The target is a DUF1904 domain-containing protein from Mollicutes: MPIIKFSGLEKEQVNQFSKNIQTIAELVKADPKNIFVIWENSEVFVTEPSTKPIYVTVEWMARPDKEQLLADFIVDYFKDYSQKVWVFFTDVNSKLYAHRKKLG

The starting binder is a nanobody: EVQLVESGGGLVQPGGSLRLSCAASGFTLSPVNIIGWVRRAPGKGEELVARIFRLIGDTYYADSVKGRFTISADISKNTAYLQMNSLRVEDTAVYYCARLLSLKTISSPNTIWGQGTLVTVSS

Structure prediction before any mutation:
């Protein structure tokens, strides 16, 4: 269940990216219902602002076999807009709670 | 404005060859874009003929065309191609280029479709 968070983009850019959730689910062999795309209304400040930097964090159960695939998708998707797309993965432990239950 | 424009259809005898082109405008045929060729024969539904997903080097061909058709893309020309060899009468159809949003299904609300190009295989 990847939670994909984008900083350094406009809301509409992230909304357009989210139209690819089904492709991403198939690429990484996940249920599309368990993929969340989040727009973080935040700016990324770097020494070279003309690079239009994008900072991406992905909260995910440890999937080292799929990290490169997801990162490559994200980087390629924004390559015509940004010269600096950084994707970081955070392994989350089984601490998901919903519907008054621990789900994983 | 995003568009896909097919060309290269026509009349050809059985055993002949055609190359279909699909020129993209308003977006780049980058490796994350799944490009497919879908055909609709008279009185039949849609069939996914071929699909390419260059991000992972994945290609698909329908069993009916495997070994005869080849999908490719040239990013420098922003164009995808379907090379059709050893054509048969049953290959007669309107061929559509599409930017797909799934490896498994043809239709979604955000699929981009071309206008179609007619291929007729006849003696």
């Amino acid at each position: 269940m990847p939670i994909i968070k984008f900083s350094g983009l406009e809301k509409e850019q992230v909304n357009q990216f989210s139209k690819n959730i089904q492709t991403i689910a198939e690429l990484v062999k996940a249920d599309p219902k368990n993929i969340f795309v989040i727009w973080e209304n935040s700016e990324v400040f770097v020494t070279e602002p003309s690079t239009k930097p994008i900072y991406v964090t992905v909260e995910w159960m440890a999937r080292p076999d799929k990290e490169q695939l997801l990162a490559d998708f994200i980087v390629d998707y924004f390559k015509d807009y940004s010269q600096k797309v950084w994707v970081f993965f955070t392994d989350v432990n089984s601490k998901l709670y919903a519907h008054r239950k621990k789900l994983g | 404005e995003v568009q896909l424009v097919e060309s290269g259809g026509g009349l050809v005898q059985p055993g002949g060859s055609l190359r279909l082109s699909c020129a993209a405008s308003g977006f780049t045929l980058s490796p994350v874009n799944i490009i497919g060729w879908v055909r609709r024969a008279p009185g039949k539904g849609e069939e996914l003929v071929a699909r390419i997903f260059r991000l992972i080097g994945d290609t698909y061909y329908a069993d009916s065309v495997k070994g005869r058709f080849t999908i490719s893309a040239d990013i420098s020309k922003n164009t995808a191609y379907l090379q059709m060899n050893s054509l048969r009468v049953e290959d007669t159809a309107v061929y559509y280029c599409a930017r797909l949003l799934s490896l498994k299904t043809i239709s979604s609300p955000n699929t981009i479709w071309g206008q179609g190009t007619l291929v007729t295989v006849s003696s």

The site is a helical surface of the target, where hydrophobic Leu27 and aromatic Phe73 and Tyr77 accompany acidic Glu26, Asp72 and Asp76, polar Asn20, Gln22 and Thr23, and basic Lys19. All three binding loops of the nanobody (CDR1 to CDR3) reach it. Numbering is sequential along each chain and follows no antibody scheme. Every structure and binding outcome in this ranked series of variants is a computed prediction, not a measurement.

In trial 1, predicted affinity after changing binder Val32 to Ile and Phe53 to Ser turns out lower. In the starting design, Val32 in CDR1 rests against target Phe73, Asp76 and Tyr77, and Phe53 in CDR2 against target Leu27. The variant cannot be placed reliably, so crowding at 32 and lost aromatic packing at 53 are both only possibilities. The starting design remains the current lead.

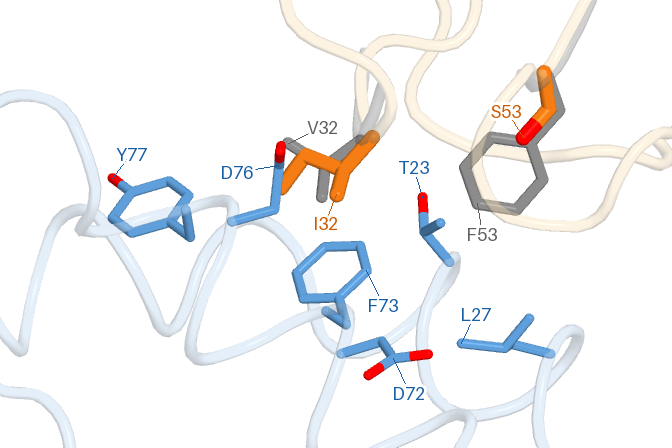
Val32 to Ile and Phe53 to Ser, overlaid on the earlier pose, with old side chains gray, new ones orange and target residues, including Leu27, Phe73 and Tyr77, blue. Each close-up shows one of several predicted models, with close polar atoms joined by dashes; a bond that most other predictions lack is treated as absent in the text.

Versus the current lead, the trial 2 variant, Ile34 to Trp with Asn110 to Arg, is predicted to be the weaker binder. Binder Ile34 originally touches target Thr23, and binder Asn110 meets target Lys19. No dependable pose emerges. The tryptophan may be too bulky, or the arginine may be repelled by the lysine.

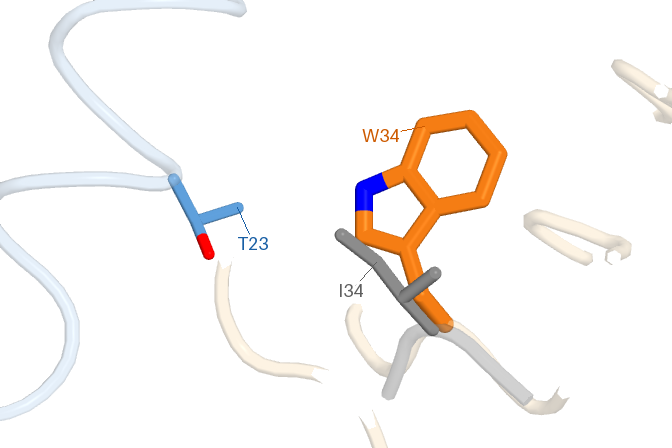
Ile34 to Trp, overlaid on the earlier pose beside target Thr23.

Trial 3 changes Pro31 to Ser: predicted binding improves greatly over the current lead. Proline only leans against target Asp76, whereas serine hydrogen-bonds to it, and neighboring binder Ser30 gives up its own bond to that residue. A hydroxyl at 31 may be better placed to satisfy the carboxylate. Ser31 is carried forward.

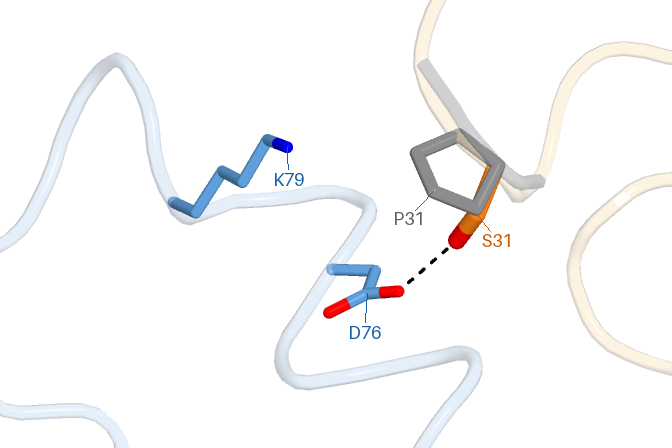
Pro31 to Ser, with target Asp76 and Lys79.

In trial 4, Leu55 to Lys and Asn110 to Tyr, when placed in the current lead, shift modelled binding very unfavorably. Binder Leu55 lies against target Leu27, Asp72 and Phe73, and binder Asn110 against target Lys19, but their replacements have no trustworthy placement. Burying a charge among hydrophobic groups could be costly, although the tyrosine may also contribute.

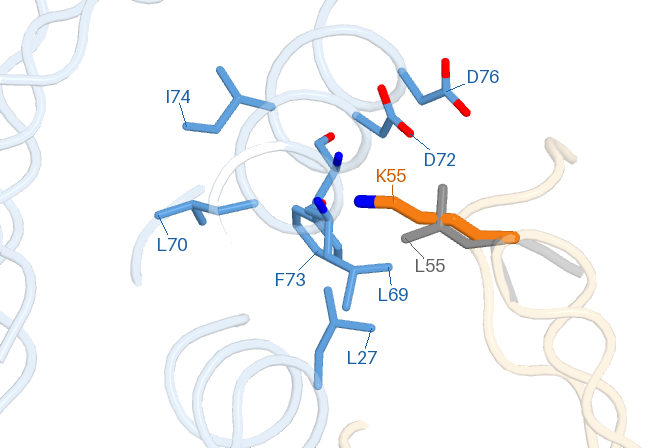
Leu55 to Lys, overlaid on the earlier pose near target Leu27, Asp72, Phe73 and Asp76.

As for Thr111 to Asn in trial 5, the variant is expected to bind about as well as the current lead. Neither side chain keeps steady contact with the target, which probably explains the tolerance. Binder Leu101 gains a backbone-to-backbone hydrogen bond with target Thr23, without evident benefit, and Thr111 stays.

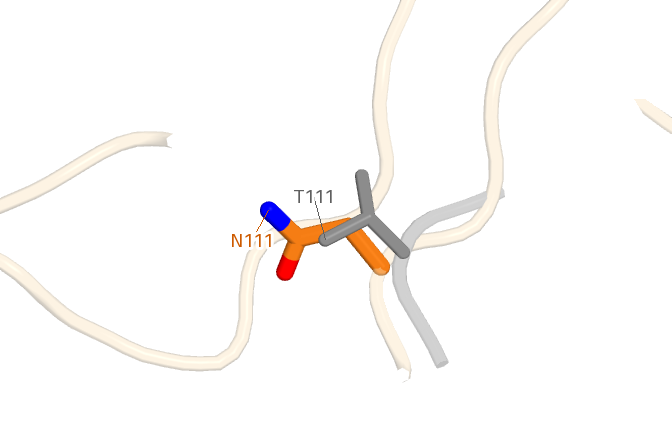
Thr111 to Asn, with no target residue close enough to draw.

In trial 6, computed affinity following Phe53 to Gln and Leu101 to Tyr turns out much lower. In the current lead, Phe53 contacts target Thr23 and Phe73, while the backbone of Leu101 in CDR3 hydrogen-bonds to that threonine. Losing the aromatic ring at 53 is a plausible cause, but the variant's pose is uncertain and this trial cannot separate the two changes.

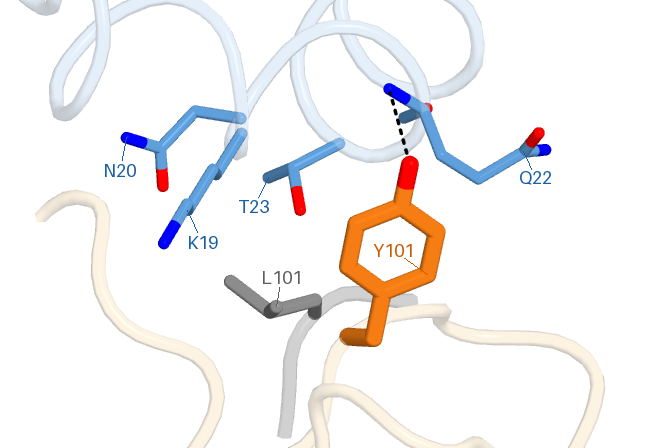
Leu101 to Tyr, with target Lys19, Asn20, Gln22 and Thr23.

Versus the current lead, the Lys104 to Glu variant of trial 7 is predicted to be a far weaker binder. Binder Lys104 lies against target Glu26, pairing opposite charges. Glutamate would put two negative charges together, so repulsion is a likely explanation, though there is no reliable pose to show it.

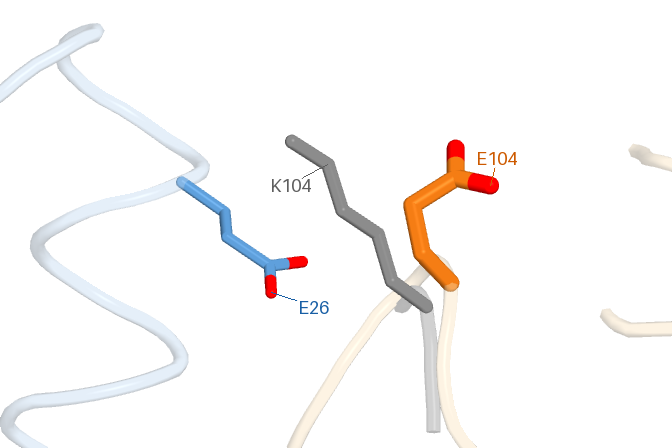
Lys104 to Glu, with target Glu26.

Trial 8 changes Ile34 to Pro: modelled binding improves over the current lead. Proline keeps the contact with target Thr23. Elsewhere, binder Asn33 gains a hydrogen bond to target Asn20, while target Thr23 acquires a bond from the backbone of binder Ser102 and packing from binder Leu103. The proline ring restricts the backbone and may hold CDR1 in a shape that helps both loops settle. Pro34 is kept.

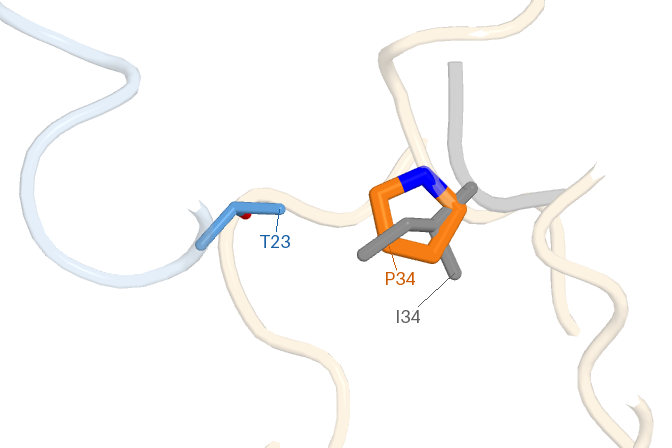
Ile34 to Pro, with target Thr23.

In trial 9, Val32 to Lys and Ser102 to Thr, introduced into the current lead, shift predicted binding very unfavorably. Binder Val32 sits against target Phe73, Asp76 and Tyr77, and binder Ser102 hydrogen-bonds to target Thr23 and Glu26. The new contacts cannot be assigned. A long, charged residue may suit the aromatic patch poorly, or threonine's extra methyl may disturb the hydrogen bonds.

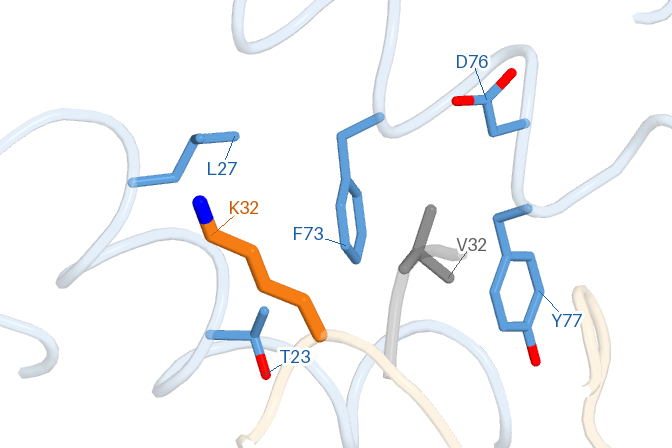
Val32 to Lys, with target Thr23, Leu27, Phe73, Asp76 and Tyr77.

With Leu101 to Tyr and Ser108 to Asn in trial 10, the nanobody is expected to bind more tightly. Binder Tyr101 keeps a backbone hydrogen bond to target Thr23, loses the backbone-to-backbone one, and adds packing against target Lys19 and Asn20. Binder position 108, previously without steady contact, now just grazes target Lys19 and Gln22. The broad ring plausibly adds useful surface, but either change could contribute. Both enter the current lead, and their success suggests that Gln53 is the liability in trial 6.

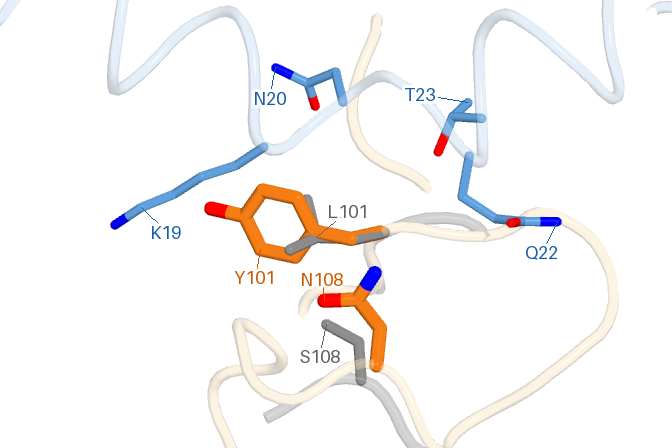
Leu101 to Tyr and Ser108 to Asn, with target Lys19, Asn20, Gln22 and Thr23.

In trial 11, predicted affinity following Tyr101 to Ser turns out lower. Serine preserves the backbone bond to target Thr23 but no longer covers target Lys19 and Asn20. This single change supports a role for the tyrosine side chain itself.

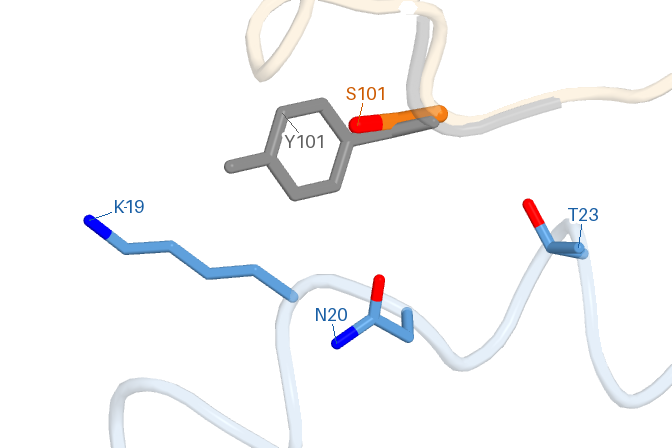
Tyr101 to Ser, with target Lys19, Asn20 and Thr23.

Versus the current lead, the Leu103 to His variant of trial 12 is modelled as much the weaker binder. Histidine retains the packing and backbone bond with target Glu26, but both it and binder Pro34 lose touch with target Thr23. New contacts from binder Ser102 and Asn108 to target Gln22 do not compensate. Leucine probably fits against the threonine better than a flat, polar ring does.

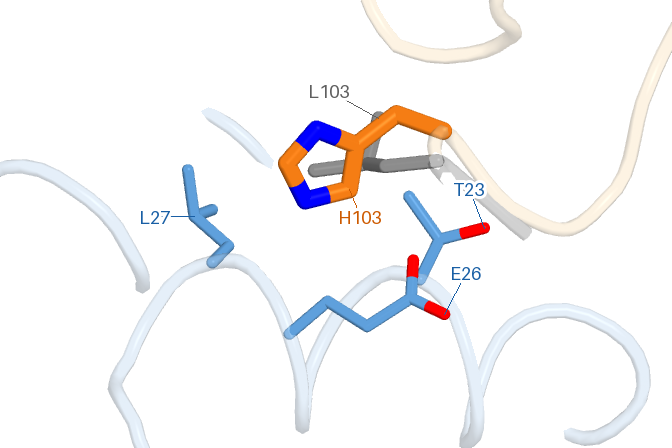
Leu103 to His, with target Thr23, Glu26 and Leu27.

Trial 13 changes Val32 to Leu: computed binding deteriorates sharply versus the current lead. Leucine still meets target Phe73, Asp76 and Tyr77. However, binder Ser31 and Asn33 lose their respective hydrogen bonds to target Asp76 and Asn20, and binder Leu55 parts from target Asp72. The longer side chain may push its neighbors out of position.

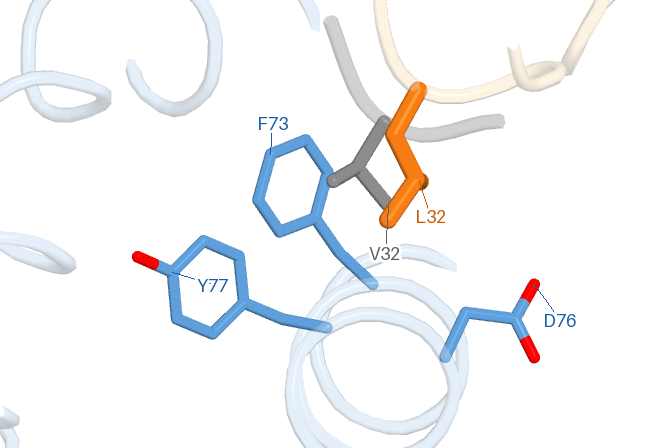
Val32 to Leu, with target Phe73, Asp76 and Tyr77.

In trial 14, Ser102 to Tyr, when placed in the current lead, shifts predicted binding very unfavorably. Serine bonds to target Glu26 and, through its backbone, to target Thr23. The variant yields no convincing pose. Tyrosine also carries a hydroxyl, but its ring probably cannot fit where serine does.

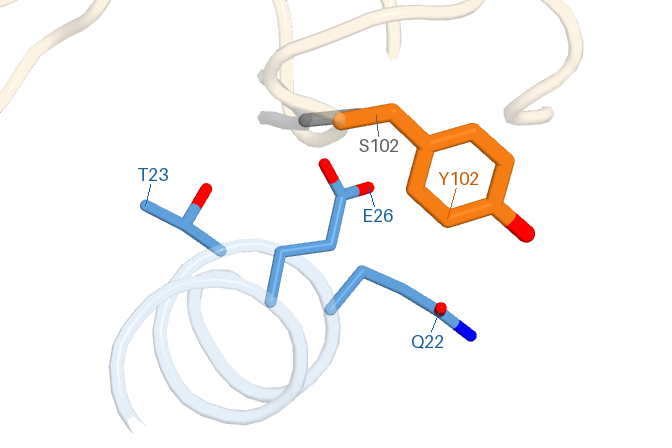
Ser102 to Tyr, with target Gln22, Thr23 and Glu26.

As for Leu55 to Ala in trial 15, the variant is expected to bind more loosely. Leucine spans target Asp72, Phe73 and Asp76, whereas alanine makes no lasting contact, presumably because it is too short. The bond from binder Asn33 to target Asn20 also disappears.

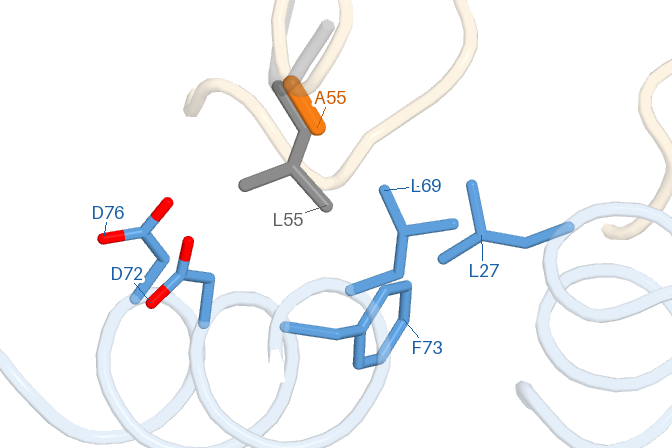
Leu55 to Ala, with target Leu27, Leu69, Asp72, Phe73 and Asp76.

In trial 16, modelled affinity following Pro34 to Thr and Tyr101 to Thr turns out much lower. The changes remove the proline that touches target Thr23 and the ring that covers target Lys19 and Asn20. With the new pose unresolved, a looser CDR1, lost packing or both could be responsible.

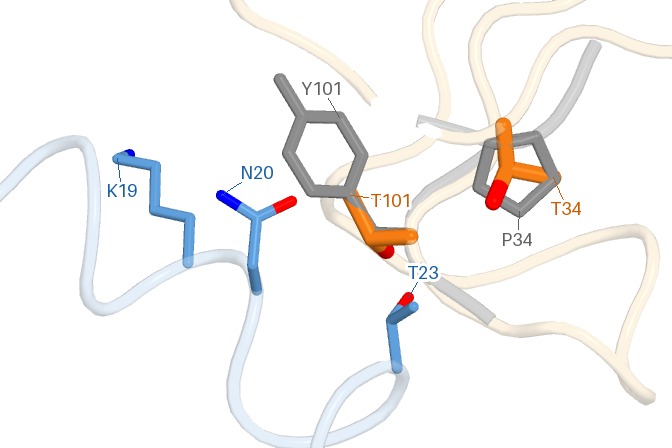
Pro34 to Thr and Tyr101 to Thr, with target Lys19, Asn20 and Thr23.

The best design overall is that of trial 10, carrying Pro31 to Ser, Ile34 to Pro, Leu101 to Tyr and Ser108 to Asn. It is predicted to bind far better than the start, with a confidently modelled interface.

Its sequence is: EVQLVESGGGLVQPGGSLRLSCAASGFTLSSVNPIGWVRRAPGKGEELVARIFRLIGDTYYADSVKGRFTISADISKNTAYLQMNSLRVEDTAVYYCARLYSLKTISNPNTIWGQGTLVTVSS

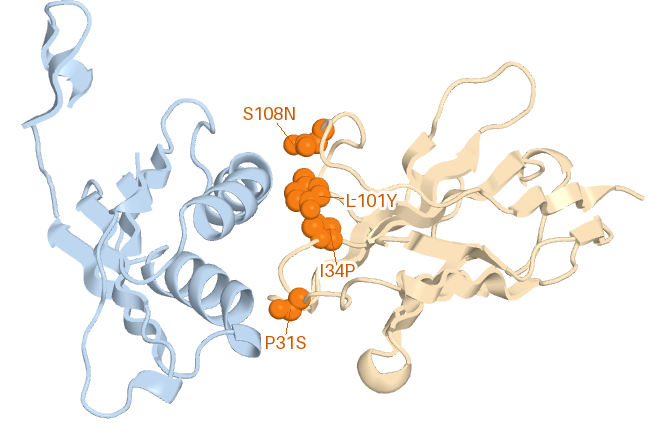
The final complex, with the target pale blue, the binder pale orange and side chains that differ from the start as orange spheres.

Around target Phe73 and Asp76, the predictions favor a binder with a small hydrogen-bond donor at 31, a compact valine at 32, a leucine-sized hydrophobic residue at 55 and probably an aromatic ring at 53. Along target Lys19 to Glu26, they favor proline at binder position 34, tyrosine at 101, a small polar residue at 102, leucine at 103 and a positive charge at 104. They disfavor an acidic residue facing target Glu26, extra bulk at binder positions 32 or 102, a polar ring at 103, and short side chains at 55 or 101.